Fitting antibody loops to a helix-turn-helix surface

A surface that mixes small nonpolar side chains with charged ones poses a double problem: a binder must cover the nonpolar patches closely without burying charges or backbone groups unpartnered. The target here, a helix-turn-helix transcriptional regulator from unclassified Chloroflexota, offered such a site on its helices and adjoining loops.

Target sequence: MVRTDDARLEQRVQHRGMDEVPVPSSRKREVLELVAAGYATKQIAARLGISTAAVDKHLRQLFRRYGVPNRAALVGAAYRRAHIA

Starting antibody Fv: VH: QVQLVQSGGEVKKPGASVKVSCKASGYTFTNYPISWVRQAPGQGLEWMGWISIKVRYANYEQKFQGRVTMTTDTSTGTAYMELRSLTSDDTAVYYCARRNGPFNPNHFYRAMDVWGQGTTVTVSS VL: DIQLTQSPDSLAVSLGERATINCKSSQSLLHYVLKENYLAWYQQKPGQPPKLLIYWASTRASGVPDRFSGSGSGTDFTLTISSLQAEDVAVYYCQQSLKLPLTFGGGTKVDIK

The predicted pose of the binder on its target:
């Protein structure tokens, strides 16, 4: 039998209030988009003209906002809520 | 070196299902999403959906919702696309294509840079 | 959904002459954060899968001859073949990857005049 990967997912229709995660503010949104595009913390800091510490702060706030432990989970959660494309 | 090899062509009756395989080699399979694109005879390209193992996400074009399932088997590096409830409008060549995906900063341009050879599916009575 | 309109539907160009293909998008393809235009061009020869030519509107993919160039930003994009060769006879497609669902233009068939 061919093993089935748990990455099999159906497209989700976003529902009112069930996953009430507000779209991130301008700076956090920029960090989210750059993370999803594969930029490292130093590259994000350089691109946005802020310190790597500031990028890490935004990332921690994003992890709390989405209820996720890491970058891969963050990107997945944002995709499922249509916050990024 | 990098390549996607698809299963052979199929002839199906209306109402049947088809499952096309796409075997990847020469790269880290889980780092690149796989898109599925079809092309009816004499027509343009139509995106069906994609699946990313890395971010655990799949997206299907609205037209195919409820009829398509995209899966992977990471142990063999193989992607699958199953299309159900076939009609003659589903007669097409079906392509898998590797998409430059998230968490690949050297090449993240969101384009489909490697394509399978195509699988012809003919739906006729 | 983002619609892409290619023009012309077909063209015939003499060998060694310039071929110009246009793609117009219903929405800007410039990402406001990433600052790239998410438009790609593909070449498809008869009986073959598509082949990536250009990404980010103007960046040539590896191994693509320099006679192929892309230009444009926002909603208006152009693929140019500066000196058409016999092996360039194909259908050319633009494709956007700014938003899901991914969408293609209708294609432009290029033939030798």

HC and LC denote the binder's heavy and light chains, each numbered sequentially; unprefixed residues belong to the target. All structures and outcomes here were computed, not measured. Each variant was built on, and compared with, the best design so far, called the incumbent.

Initially, HC CDR-H2 lay against Val75, Gly76, Tyr79 and Arg80, CDR-H3 touched Ala37, Arg71, Ala72 and Val75, and LC CDR-L1 met Glu30, Glu33, Leu34, Ala37 and Arg47.

HC p.Arg56Gly with HC p.Asn100Arg raised predicted affinity, and both were kept. HC Gly56 only grazed Arg80, where the arginine had made a backbone hydrogen bond, and HC position 100 had no steady contact either way. The binder shifted, bringing HC Pro105 onto Tyr39 and pairing the backbones of HC Phe103 and HC Asn104 with those of Ala36 and Ala37. That pairing may explain the gain, though neither mutation could be credited alone.

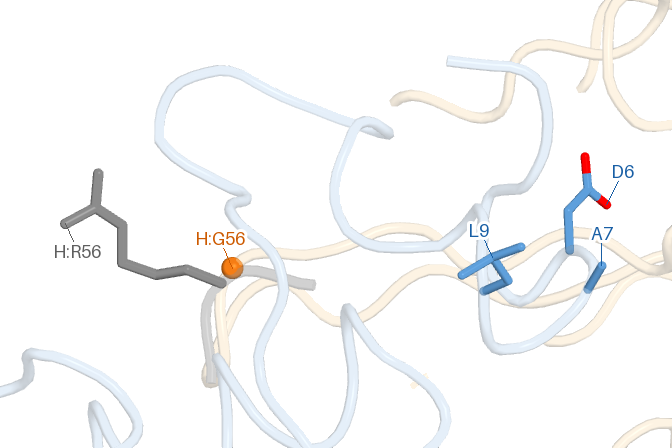
HC p.Arg56Gly near Asp6, Ala7 and Leu9, with the old side chain gray, the new one orange and target residues blue. The close-ups each come from a single predicted structure, whose polar contacts are dashed; the discussion ignores those that don't recur across predictions.

HC p.Pro105Gln plus LC p.Pro101Thr was expected to hurt. In CDR-H3, proline had covered Ala37, Gly38 and Tyr39; glutamine merely brushed Gly38, and both new backbone bonds vanished. Proline's rigid ring may have shaped the loop, although the CDR-L3 mutation, itself without steady contact, could have contributed.

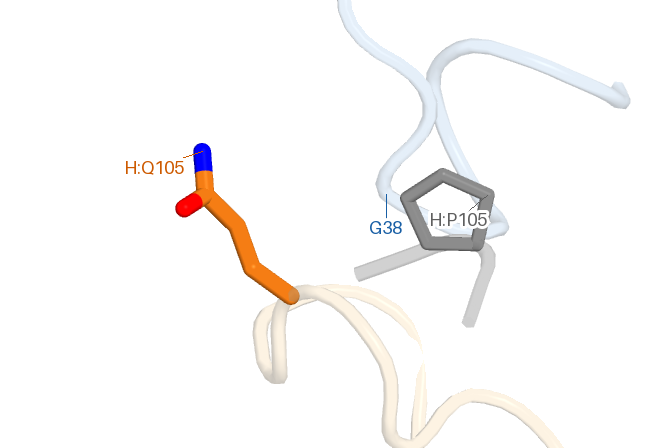
HC p.Pro105Gln beside Gly38, with the old binder laid onto the new pose.

Predicted binding was far weaker with HC p.Pro105Trp and HC p.Arg110Trp. No reliable placement emerged. Two bulky rings replaced the compact proline and an arginine that had formed a salt bridge with Glu33 and a hydrogen bond to the Ala85 backbone. Either crowding or the lost charge could have been responsible.

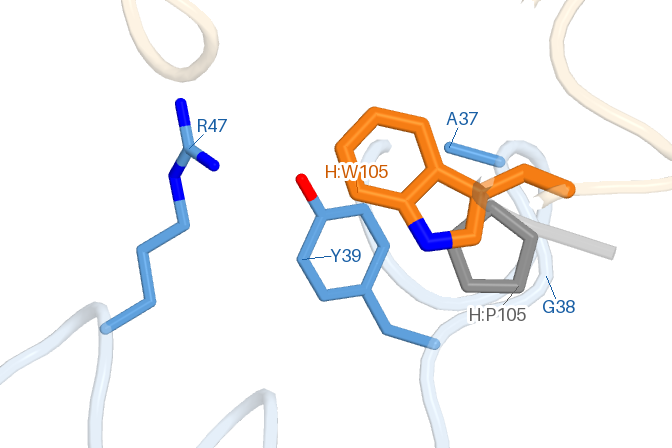
HC p.Pro105Trp with Ala37, Gly38, Tyr39 and Arg47.

HC p.Ile53Leu left predicted affinity essentially unchanged and was not retained. Neither isomer made steady target contact from this CDR-H2 position.

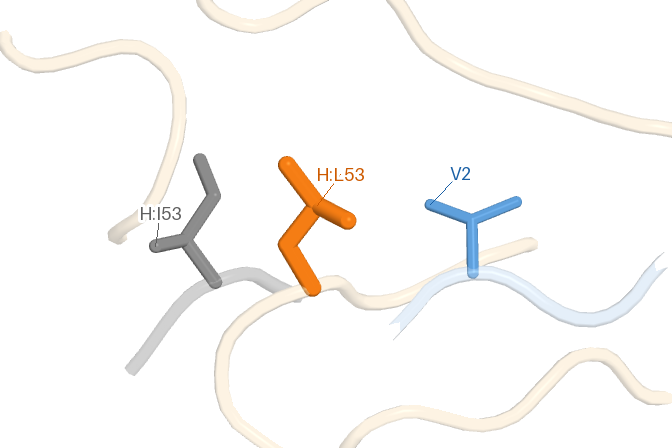
HC p.Ile53Leu near Val2.

Combining HC p.Pro105Asn with LC p.Val33Ile weakened predicted binding. Asparagine gave up the proline's packing, and the backbone bonds to Ala36 and Ala37 disappeared again. In CDR-L1, isoleucine kept valine's contacts with Glu30 and Glu33 and reached Arg29, but lost Leu34 and a backbone hydrogen bond to Arg47. Either loop could account for the decline.

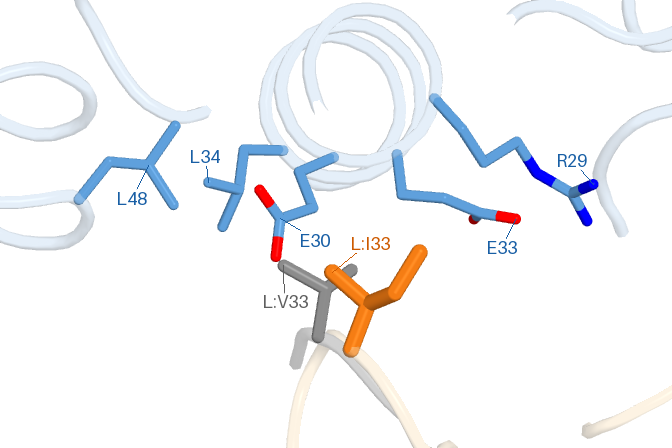
LC p.Val33Ile among Arg29, Glu30, Glu33, Leu34 and Leu48.

With LC p.Leu34Trp, predicted affinity fell sharply. The leucine had made a backbone hydrogen bond to Arg47; with tryptophan, the complex could not be modelled confidently. Since that bond needs no particular side chain, the indole's shape may have disturbed the loop's fit.

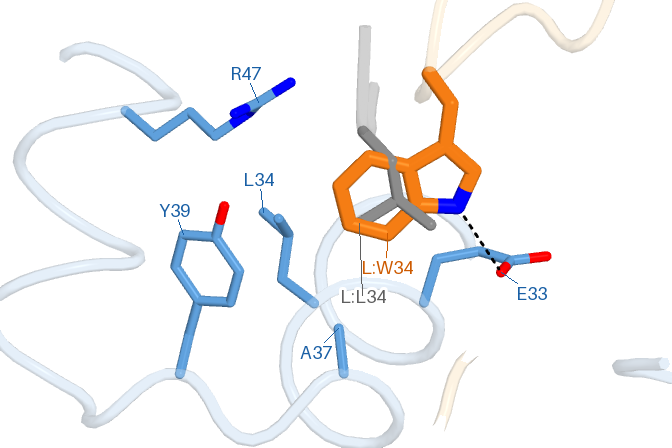
LC p.Leu34Trp with Glu33, Leu34, Ala37, Tyr39 and Arg47.

HC p.Phe103Leu was expected neither to help nor to hurt, and the incumbent stayed. Leucine packed against Ala36 instead of Val75 and preserved the backbone bond to Ala36, suggesting that an aromatic ring was dispensable here.

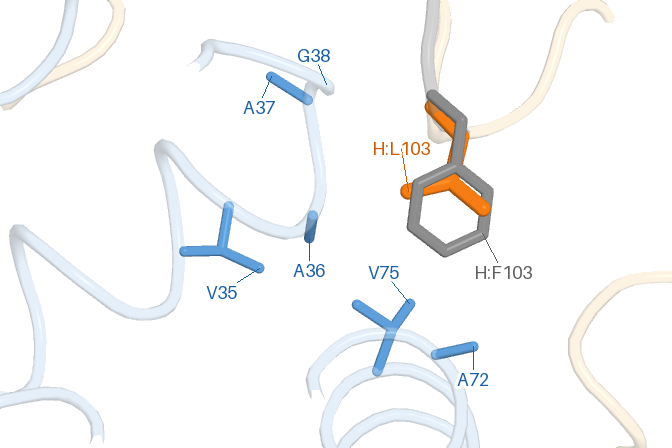
HC p.Phe103Leu near Ala36, Ala72 and Val75.

Together, HC p.Val55Thr and LC p.Leu34Asp were expected to hurt badly. The binder's position became uncertain. Threonine added a hydroxyl where valine had rested on Gly76, while aspartate replaced a hydrophobic side chain with a charge not far from Glu33. Both could be costly to bury, but their effects were not separated.

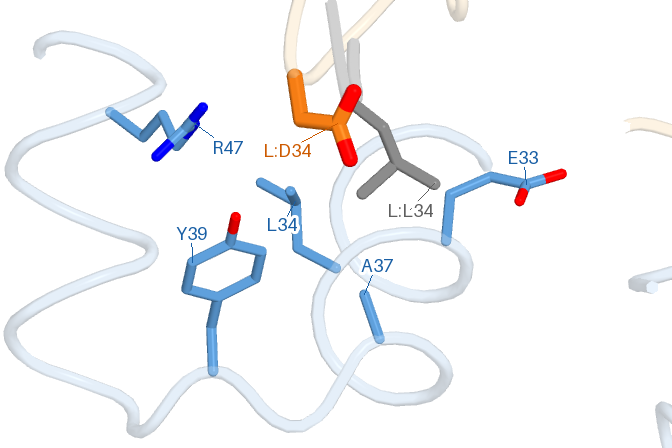
LC p.Leu34Asp with Glu33, Leu34, Ala37, Tyr39 and Arg47.

HC p.Pro33Leu with HC p.Tyr57Phe strengthened predicted binding, giving a new incumbent. HC position 33, in CDR-H1, had no steady contact before or after, and phenylalanine lay on Tyr79 and Arg80 as tyrosine had. As the binder moved, HC Phe103 gained Val35 and Ala72, and HC His107 hydrogen-bonded to Tyr79, while HC Asn104 lost its bond to Ala37 and HC Pro105 left Gly38 and Tyr39. These trades did not reveal which mutation mattered.

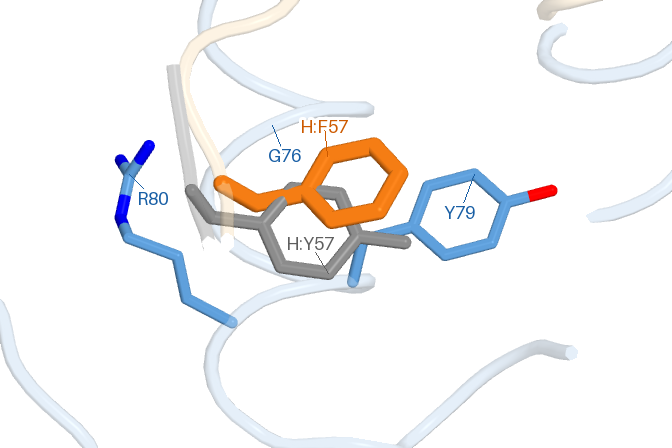
HC p.Tyr57Phe beside Gly76, Tyr79 and Arg80.

LC p.Leu34Ile lowered predicted affinity steeply. Its backbone bond to Arg47 survived, but the binder shifted, losing HC Phe103's contact with Val35, HC His107's bond to Tyr79 and a backbone bond that HC Gly56 had by then formed with Arg80. Branching nearer the backbone may have altered the loop; hydrophobicity alone was apparently insufficient.

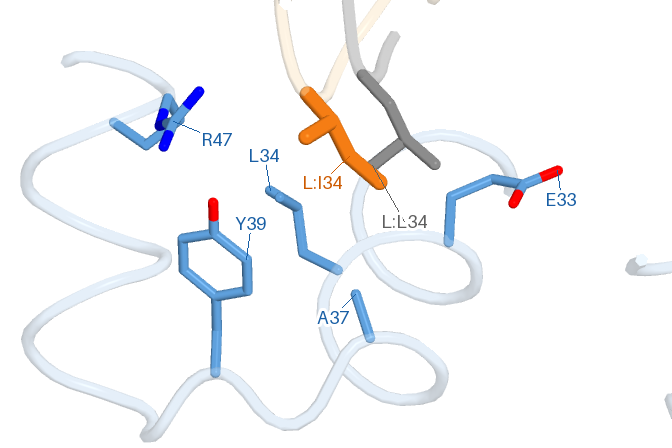
LC p.Leu34Ile with Glu33, Leu34, Ala37, Tyr39 and Arg47.

Predicted binding held level with HC p.Phe108His, which was set aside. The smaller, more polar ring kept Ala37 but lost Tyr39, implying that this second contact contributed little or was offset as LC Val33 settled against Glu33.

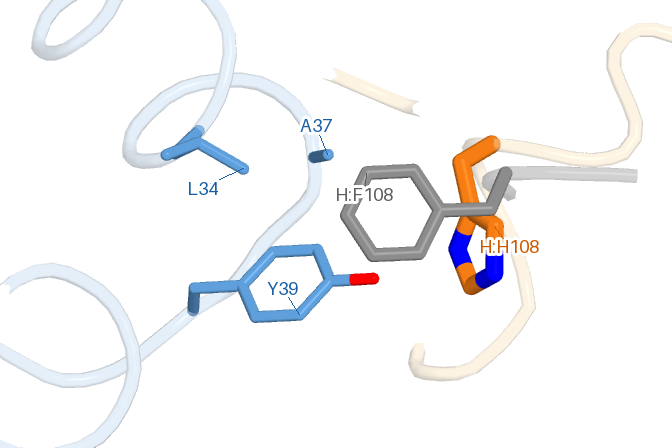
HC p.Phe108His near Leu34, Ala37 and Tyr39.

HC p.Phe57Val made little difference to predicted affinity and was not adopted. Valine still met Tyr79 and Arg80 and added Gly76, so nonpolar packing seemed adequate without a ring. The hydrogen bonds from HC Gly56 and HC His107 disappeared without net cost, so their loss alone was unlikely to explain the drop with LC p.Leu34Ile.

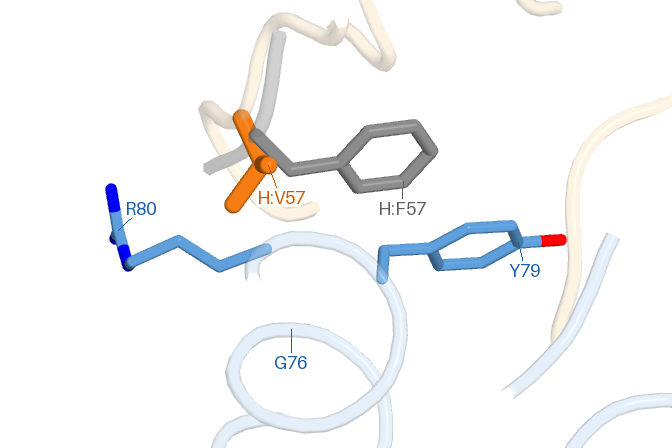
HC p.Phe57Val beside Gly76, Tyr79 and Arg80.

Tried on this incumbent, HC p.Ile53Leu was expected to help, and it was carried forward. The residue still had no steady contact, but HC Asn104 regained its backbone bond to Ala37 and HC Pro105 packed on Ala37 and Gly38, while HC His107 released Tyr79. The effect was presumably indirect and, given the earlier neutral result, dependent on the HC mutations acquired since.

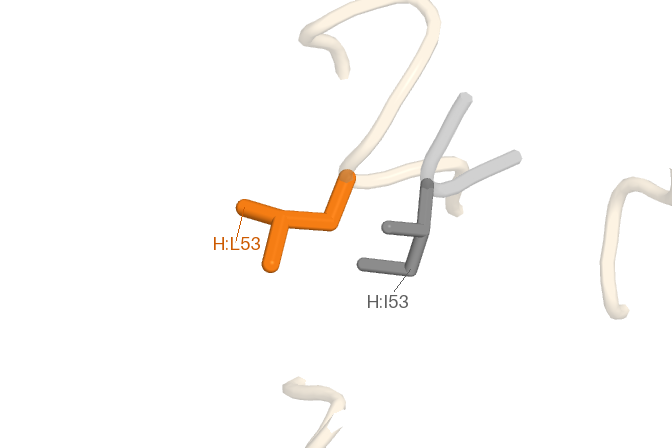
HC p.Ile53Leu, with no target residue close enough to be drawn.

Predicted affinity dropped greatly with HC p.Arg99Lys. This CDR-H3 arginine had hydrogen-bonded to Tyr79, whereas lysine only skimmed Tyr79 and Ala85; HC Gly56 also lost its bond to Arg80. The charge was preserved, so the guanidinium group's reach and bonding geometry probably mattered.

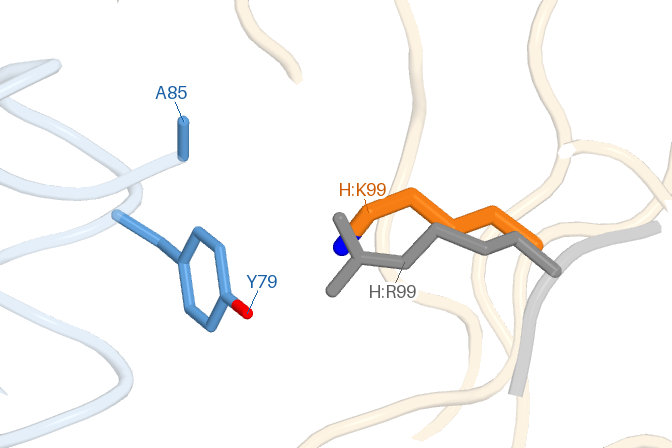
HC p.Arg99Lys with Tyr79 and Ala85.

HC p.Asn59Trp alongside LC p.Val33Tyr gave weaker predicted binding. In CDR-H2, tryptophan exchanged asparagine's hydrogen bonds to the Tyr79 and Arg80 backbone for packing on Ala82. Tyrosine touched Arg29 and Glu30 but lost Glu33, Leu34 and the bond to Arg47. Both larger residues sacrificed polar contacts, and either could have been costly.

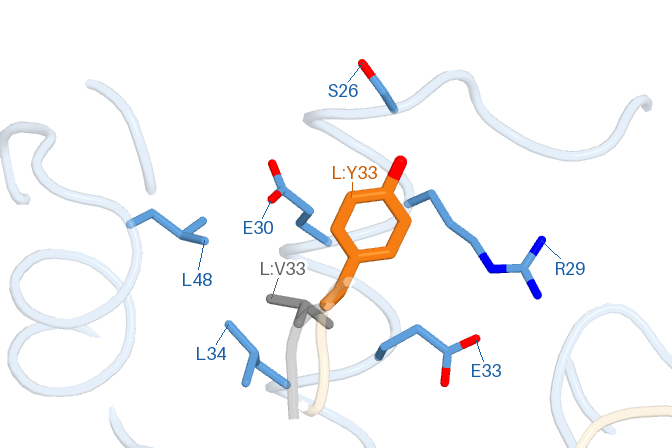
LC p.Val33Tyr near Arg29, Glu30, Glu33 and Leu34.

HC p.Arg99Gly was expected to hurt severely. Glycine made no steady contact, and the shifted binder also lost the bonds from HC Asn59 to Tyr79 and HC Gly56 to Arg80. As with lysine, this suggested that the arginine's hold on Tyr79 helped seat CDR-H2.

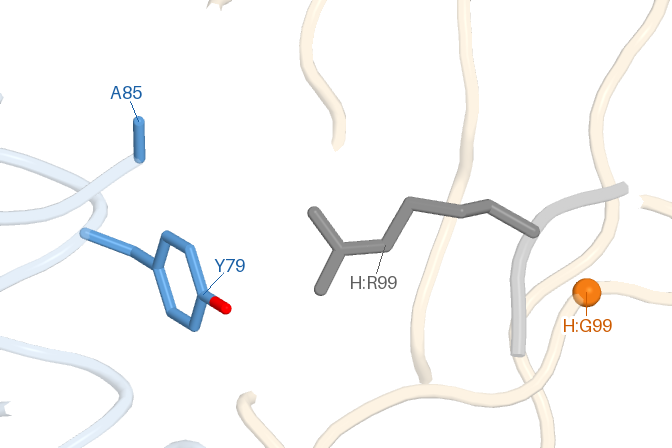
HC p.Arg99Gly with Tyr79 and Ala85.

The best design carried HC p.Pro33Leu, p.Ile53Leu, p.Arg56Gly, p.Tyr57Phe and p.Asn100Arg, with LC unchanged. Its interface was modelled confidently, and its predicted binding was far stronger than at the start.

Final sequence: VH: QVQLVQSGGEVKKPGASVKVSCKASGYTFTNYLISWVRQAPGQGLEWMGWISLKVGFANYEQKFQGRVTMTTDTSTGTAYMELRSLTSDDTAVYYCARRRGPFNPNHFYRAMDVWGQGTTVTVSS VL: DIQLTQSPDSLAVSLGERATINCKSSQSLLHYVLKENYLAWYQQKPGQPPKLLIYWASTRASGVPDRFSGSGSGTDFTLTISSLQAEDVAVYYCQQSLKLPLTFGGGTKVDIK

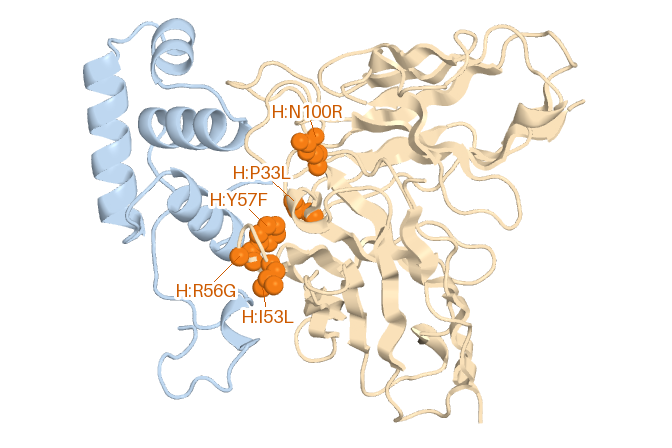
The final complex, with the target pale blue, the binder pale orange and side chains differing from the start as orange spheres.

Overall, the predictions favored a hydrogen-bonding arginine at HC 99 and nonpolar cover around Tyr79 and Arg80, where HC 57 accepted phenylalanine or valine. They favored CDR-H3 backbone pairing with Ala36 and Ala37, with phenylalanine or leucine at HC 103 and phenylalanine or histidine at HC 108. Near Arg47, they favored leucine specifically at LC 34.

Less certainly, because their replacements came only in pairs, they favored compact HC Pro105 against Ala37 through Tyr39, HC Arg110 opposite Glu33, HC Asn59 bonding to the target backbone, and small LC Val33. The changes to avoid were replacing HC Arg99 or LC Leu34, even conservatively, and, more tentatively, adding bulk at the expense of hydrogen bonds or a salt bridge.